Editing a nanobody against a PTS lactose/cellobiose transporter subunit IIA

Target, PTS lactose/cellobiose transporter subunit IIA from Erysipelotrichia: MHGLELISFKIINHVGAARDKFIEAIAAAKKNDFPLAEKLLKEGEAQFIIGHRAHTELIQQDVRSESVVMSLLLTHAQDQLMSAEAFKIIASELIDVYKRINNV

Starting nanobody, numbered sequentially along its chain: QVQLVESGGGLVQVGGSLRLSCVVSGSDFSFSFVGWYRQAPGKRREMVADIFSDNFIIYAGSVKGRFTISRDNAKKTSYLQMNNVKPEDTGVYYCRLLTDDEYWGQGTQVTVSS

Predicted starting complex, target first:
Amino acid sequence: MHGLELISFKIINHVGAARDKFIEAIAAAKKNDFPLAEKLLKEGEAQFIIGHRAHTELIQQDVRSESVVMSLLLTHAQDQLMSAEAFKIIASELIDVYKRINNV
Amino acid sequence: QVQLVESGGGLVQVGGSLRLSCVVSGSDFSFSFVGWYRQAPGKRREMVADIFSDNFIIYAGSVKGRFTISRDNAKKTSYLQMNNVKPEDTGVYYCRLLTDDEYWGQGTQVTVSS
């Protein structure tokens, strides 16, 4: 049980940290601080890679016999990964938009 | 060194309420799972409630609707509000912290009397 819970912990925490960095990157770009925005985006991507690797480990597990509680935890980890991936793309695109607005 | 200190246990009448606290030191509490587990004499320790680093919550079916778990990251504290307690809620309540490692408190006794 600890193995799947630990994998889920790694996913949730690392992709959550990534998403927070992506949101901060957007805020920095909004204020025309593009060096900070790029730094935050890069930090978020580093965190996302860690969470994605943990998710790859999860895919290789046999979860067919897991409890309802464990199934909820695994589902939550997956939805947080998807959320963070969306914010990665959105942050990158919005930084580009703000650069264009400011002729950068 | 990570330390977990539970408090708030004691004697409570059936149908009453009790609030447990778990203060955590020596870790990055914000990036942790915090849970409450309980153990009655002669029984296995069982999950009561878990609150995740992103505030997602899971309850055991036997306490859902009666107990509420919360966390205050600034105070590095988790709370378990126990309402409408039943005799079956009697046991030692343990705080659990999951990071890259698993940590347990010493436990606090809850006794539900008629």

All structures here were predicted, and every binding outcome was computed from them rather than measured.

1. The first candidate, F31→K + R96→K, was predicted to bind better than the starting nanobody and became the working design. In CDR1, F31 had only grazed target F9 and N13, whereas K31 hydrogen-bonded to N13 through the backbone. In CDR3, lysine preserved the salt bridge to target E5, and nearby L98 gained contact with target F9. The added contacts plausibly helped, though neither edit was tested alone.

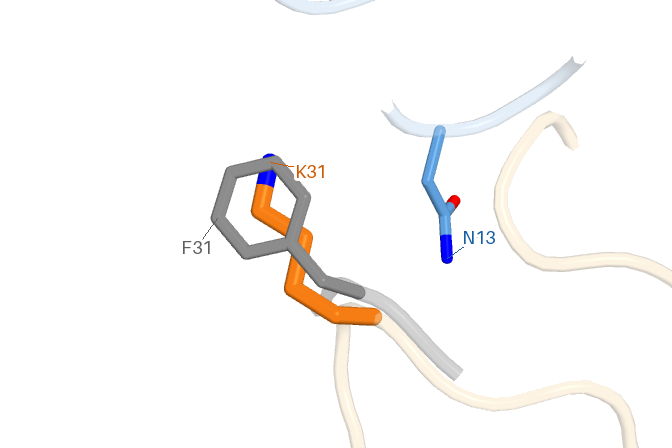
F31→K beside target N13, with the old side chain gray, the new one orange and the target blue. Throughout, dashed lines are the polar contacts of just the one model drawn; only those that persist from model to model count as bonds in the text.

2. With S32→P + F56→M, predicted binding was greatly reduced, and the nanobody could not be placed reliably. S32 in CDR1 had merely brushed target F9, but proline restricts the backbone and may have disturbed the loop. Methionine also removed the CDR2 ring that had rested against target H76.

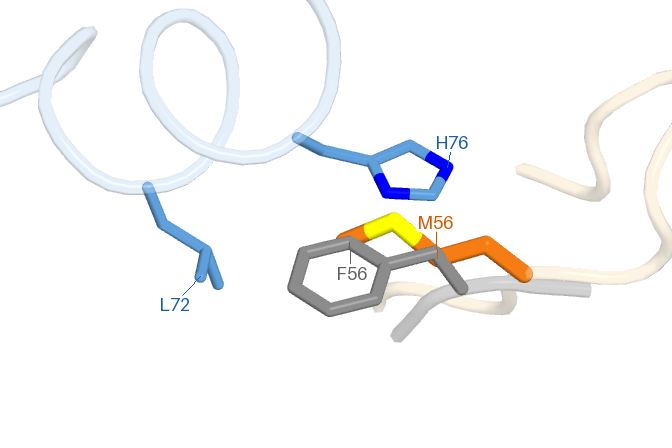
F56→M with target L72 and H76.

3. F33→L + T99→E + D100→T came out far behind in the prediction, with no dependable binding mode. F33 in CDR1 had covered target F9 and I12, a greasy patch that the smaller leucine may fill less well. The two CDR3 positions had only skimmed target L6 and F9, which offer a glutamate no charged partner.

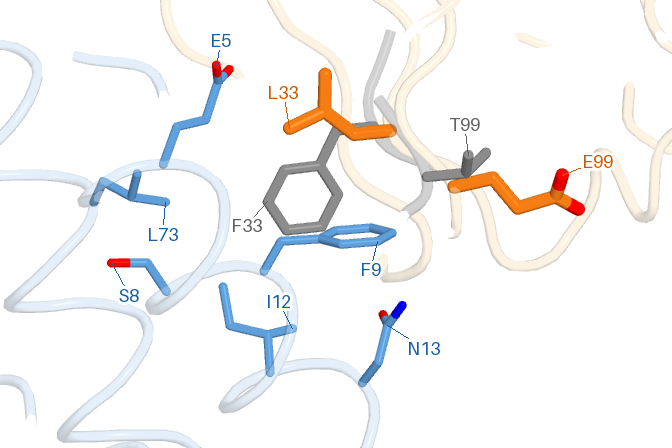
F33→L and T99→E near target E5, F9, I12 and N13.

4. The candidate F33→N + F56→N + L98→I was far inferior by the score, and its placement was uncertain. Small polar amides replaced the rings lying against target F9, I12 and H76, probably sacrificing buried surface. Isoleucine also altered the shape of the side chain that had met target E5 and F9.

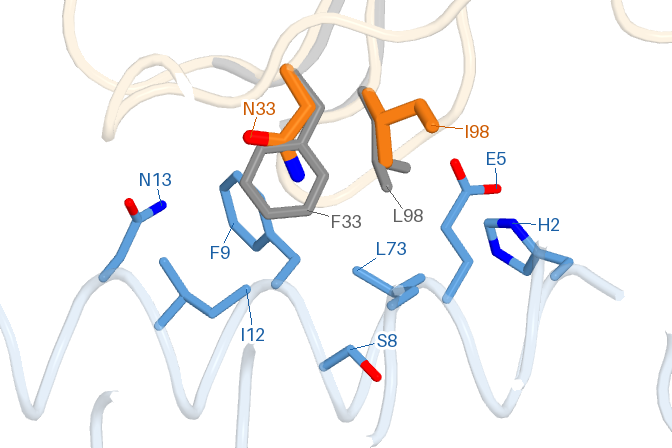
F33→N and L98→I, overlaid on the earlier pose, near target E5, F9 and I12.

5. D54→S + I58→D + D100→M was predicted to bind much worse, and no convincing complex emerged. D54 in CDR2 had both leaned on and hydrogen-bonded to target H76, which the shorter serine might not reach. I58 had nestled against target V69, L72 and L73, where burying an aspartate would be costly.

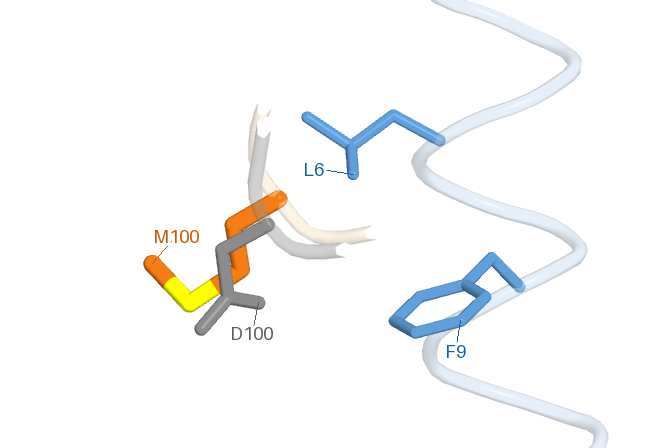
D100→M, overlaid on the earlier pose, with target L6 and F9.

6. Predicted binding fell sharply for F52→I + I58→W + T99→F, leaving no trustworthy arrangement. The edits removed the CDR2 ring against target L73 and H76, while adding bulk beside target V69, L72 and L73 and near L6 and F9. All three new residues were hydrophobic, so shape may have mattered more than greasiness.

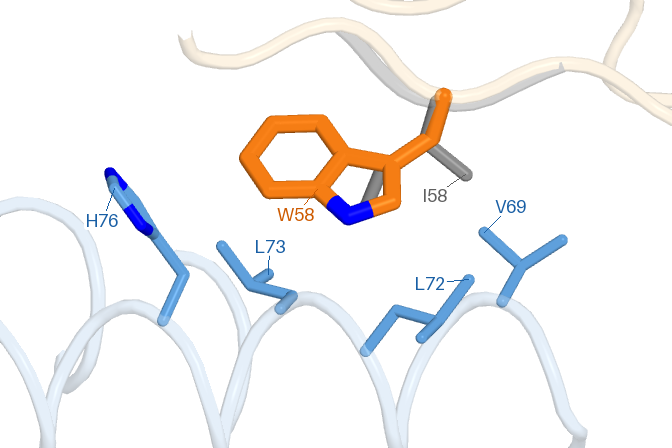
I58→W, overlaid on the earlier pose, with target V69, L72, L73 and H76.

7. K96→M + E102→L finished far behind in the prediction, without a settled position on the target. E102 in CDR3 had touched target H2 while lying near the like-charged target E5. Leucine would remove that repulsion, but methionine gave up the salt bridge from K96 to E5, leaving two nonpolar residues to face an acid.

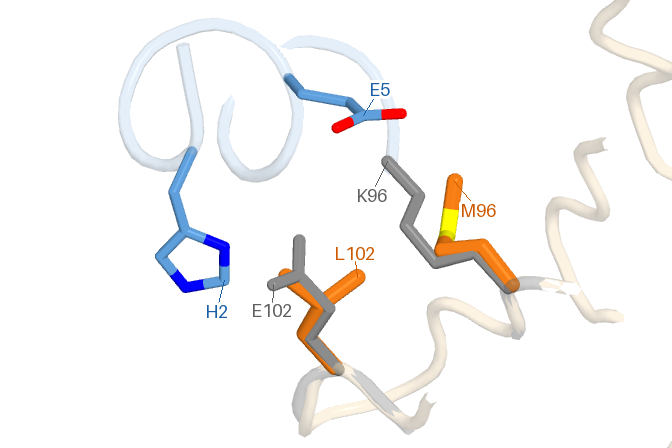
K96→M and E102→L, overlaid on the earlier pose, with target H2 and E5.

8. For I58→L + T99→L, predicted binding was essentially unchanged, and the edits were not kept. L58 met target V69, L72 and L73 just as isoleucine had, and L99 still only grazed target L6 and F9. The nanobody's F52 picked up contact with target I12, to no evident benefit.

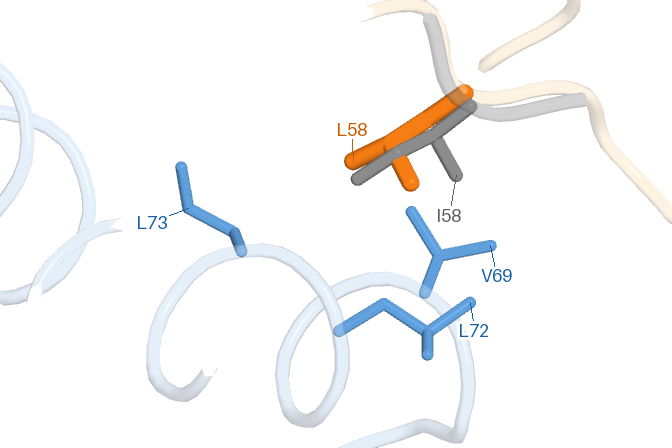
I58→L with target V69, L72 and L73.

9. F52→W + T99→F proved far inferior by the score, and the docking was unreliable. Tryptophan enlarged the side chain against target L73 and H76, while phenylalanine again put a ring near target L6 and F9. Crowding at either site could explain the result.

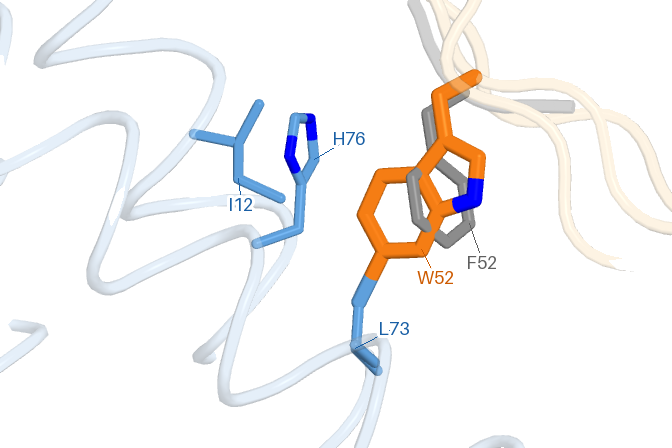
F52→W with target I12, L73 and H76.

10. The prediction put I58→W + K96→Y + D100→F far behind the working design and yielded no credible complex. Tyrosine could not reproduce the salt bridge to target E5, and tryptophan may have overfilled the space beside target V69, L72 and L73. D100 had made little contact, so its part was unclear.

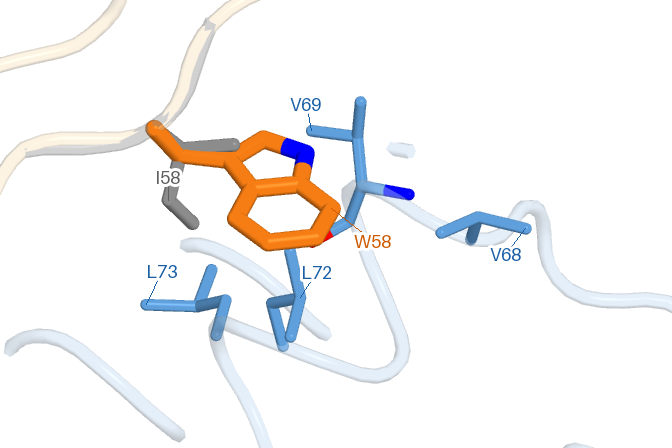
I58→W, overlaid on the earlier pose, with target V69, L72 and L73.

11. With D54→S + F56→Y + T99→Y, the nanobody was predicted to bind far worse and had no well-defined placement. Y56 retained a ring for target H76, making it the most conservative edit. Losing the aspartate that bonded to H76, or adding a ring near target L6 and F9, seemed likelier to be responsible.

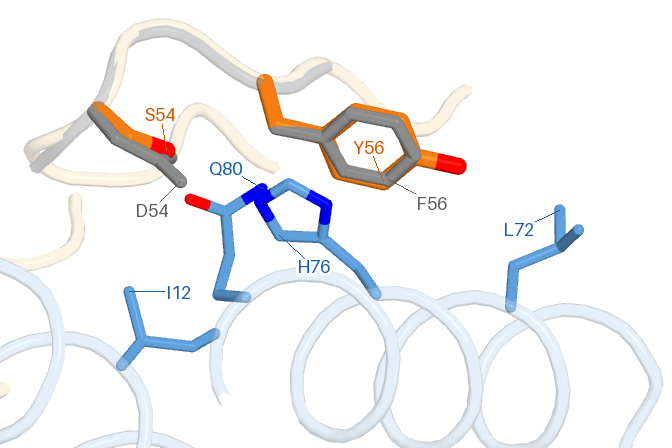
D54→S and F56→Y, overlaid on the earlier pose, near target L72, H76 and Q80.

12. K96→Q + E102→M left predicted binding about level and was not adopted. The nanobody, however, bound in a different pose. Q96 had no consistent partner in place of target E5, and M102 left target H2 to brush target I49. The tie therefore did not show that the original interface could spare its salt bridge.

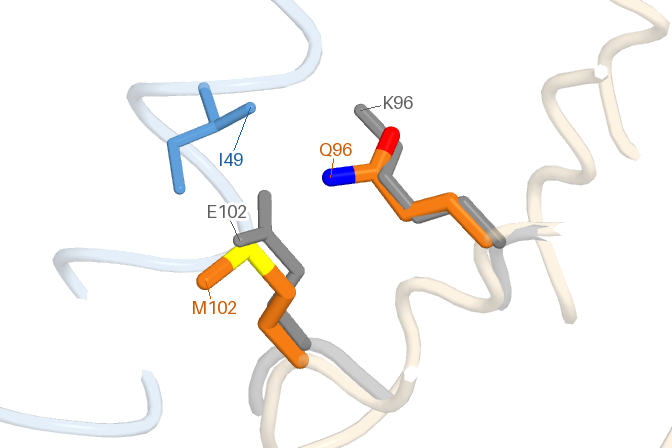
K96→Q and E102→M with target I49, the old binder overlaid on the new pose.

13. Predicted binding was heavily reduced by D54→W + I58→L + D100→T, and the complex became uncertain. Leucine at 58 had already been tolerated against target V69, L72 and L73, which pointed to the other edits. Tryptophan replaced the small hydrogen-bonding partner of target H76 with a bulky ring, and threonine removed a charge from CDR3.

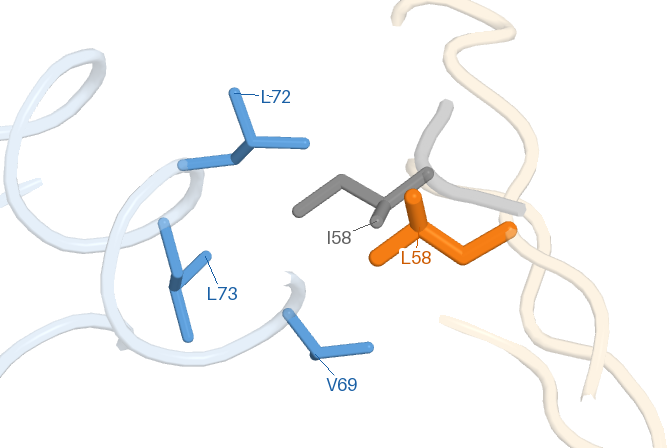
I58→L with target V69, L72 and L73.

14. F52→L + F56→Y + T99→L came out ahead in the prediction, and all three edits entered the working design. L52 kept contact with target L73 but no longer reached target H76, against which Y56 still lay. L99 only skimmed target L6 and F9. The contacts did not explain the gain, although they showed that position 52 could do without a ring.

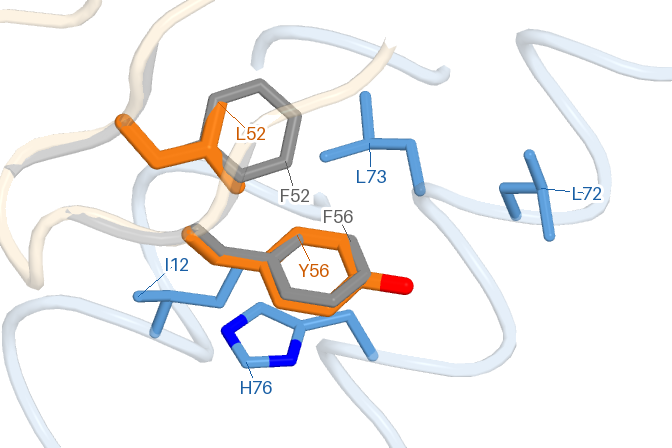
F52→L and F56→Y with target I12, L72, L73 and H76.

15. Y56→N + K96→Y was far inferior to the new working design by the score, with no reliable fit to the target. The pair removed both the ring against target H76 and the positive charge paired with target E5. Either loss could have loosened the interface.

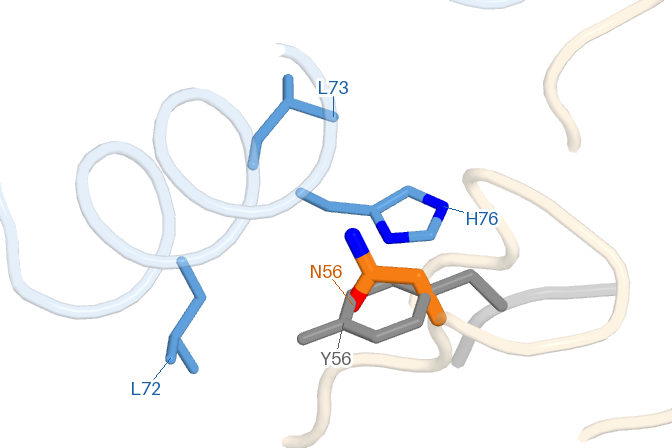
Y56→N, overlaid on the earlier pose, with target L72, L73 and H76.

16. Predicted binding improved with D50→E + I58→L, which became the working design. L58 retained the contacts with target V69, L72 and L73, and the nanobody's L99 now rested firmly on target F9. E50 in CDR2 remained near the like-charged target E5, so the gain may reflect snugger packing more than relieved repulsion. I58→L had been neutral in candidate 8, but in a different sequence, so the credit could not be divided.

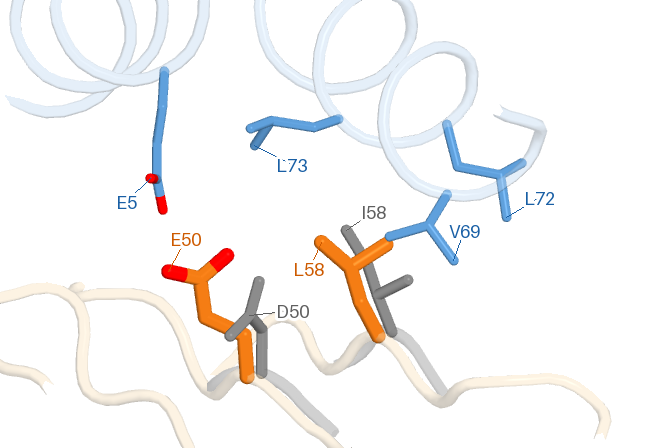
D50→E and I58→L with target E5, V69, L72 and L73.

17. S53→L + L99→I was predicted to bind much worse. The pose shifted, and L53 in CDR2 found no lasting partner where serine had hydrogen-bonded to target N13. I99 left target F9 and only grazed target I49. The nanobody also lost the K31 bond to N13 and the F33 contact with target I12, suggesting that these contacts depend on one another.

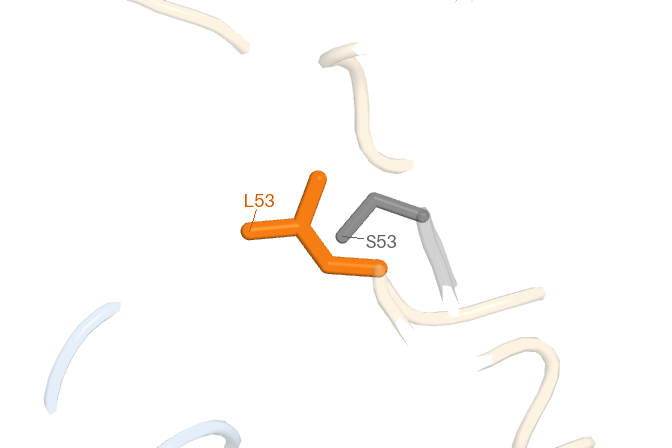
S53→L, the old binder overlaid on the new pose, with no target residue close enough to draw.

18. E50→T + L98→P fell far behind in the prediction. In a shifted pose, T50 lay against target F9, and P98 touched target M1 and F9 instead of E5 and F9. The nanobody's framework Y37 gained a hydrogen bond to target E5, and its F33 met target N13. However, K31 and S53 lost their bonds to N13 and L52 left target L73, losses that apparently outweighed the new contacts and the removal of a repulsive charge.

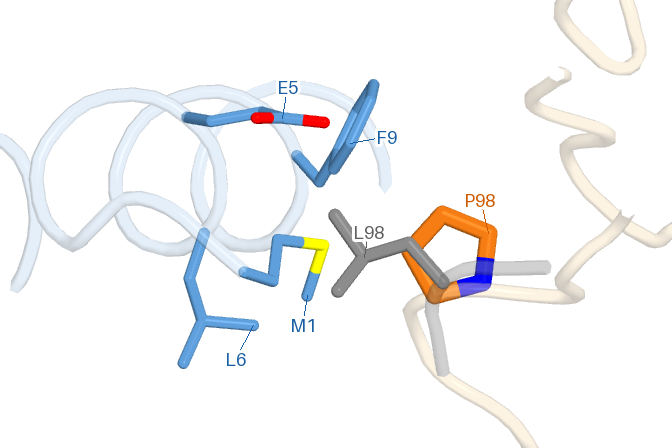
L98→P with target M1, E5, L6 and F9.

19. S53→N + L98→G greatly reduced predicted binding, and no dependable complex was found. Asparagine can hydrogen-bond, but may not match serine's geometry at target N13. Glycine removed the side chain that had covered target E5 and F9 and probably made CDR3 more flexible.

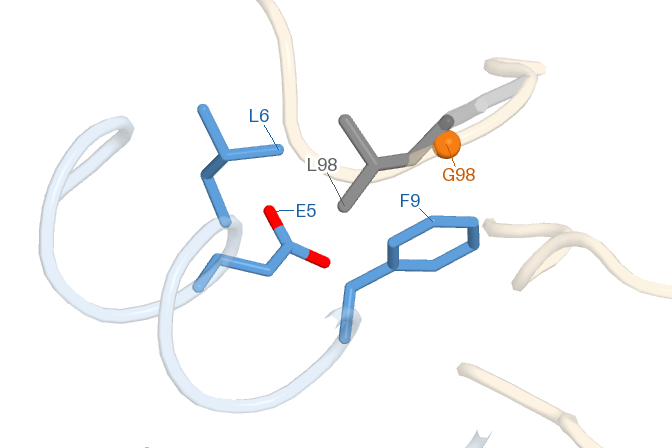
L98→G, overlaid on the earlier pose, with target E5, L6 and F9.

The best design overall was candidate 16, which was predicted to bind far better than the starting nanobody and had a confidently modelled interface. It carried F31→K + D50→E + F52→L + F56→Y + I58→L + R96→K + T99→L.

Final nanobody: QVQLVESGGGLVQVGGSLRLSCVVSGSDFSKSFVGWYRQAPGKRREMVAEILSDNYILYAGSVKGRFTISRDNAKKTSYLQMNNVKPEDTGVYYCKLLLDDEYWGQGTQVTVSS

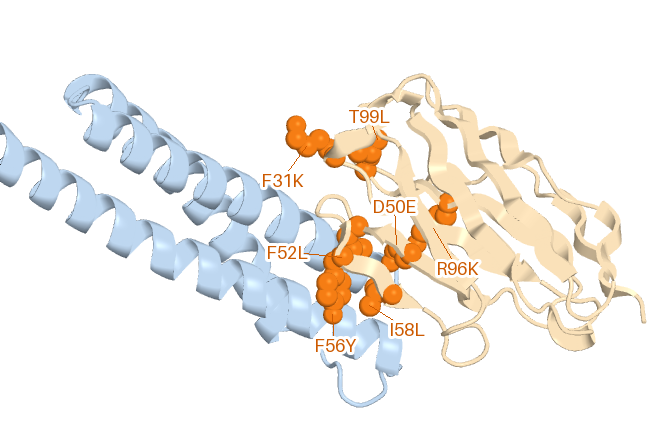
The final complex, with the target pale blue, the nanobody pale orange and the changed side chains as orange spheres.

For this target, the predictions favor close-fitting hydrophobic side chains on two largely helical patches. The nanobody's F33 covered target F9 and I12, with L98 and L99 also meeting F9. Its L52, L58 and framework M47 together covered target V69, L72 and L73. Leucine suited positions 52, 58 and 99, and isoleucine also served at 58.

Around these patches, the predictions favor specific partners: the nanobody's S53 and the backbone at 31 for target N13, D54 and an aromatic ring at 56 for target H76, and a positive charge at 96 for target E5. The nanobody's E102 hydrogen-bonded to target H2 in the final model, and both it and E50 remained near target E5 despite their like charge.

The predictions argue against tryptophan at nanobody positions 52 and 58, a charge at 58, rings at 99, and trading away F33, S53, D54 or L98. Every candidate that replaced the nanobody's D100 also scored poorly, despite its slight contact with the target. Because edits always came in groups, these preferences are inferences from combinations.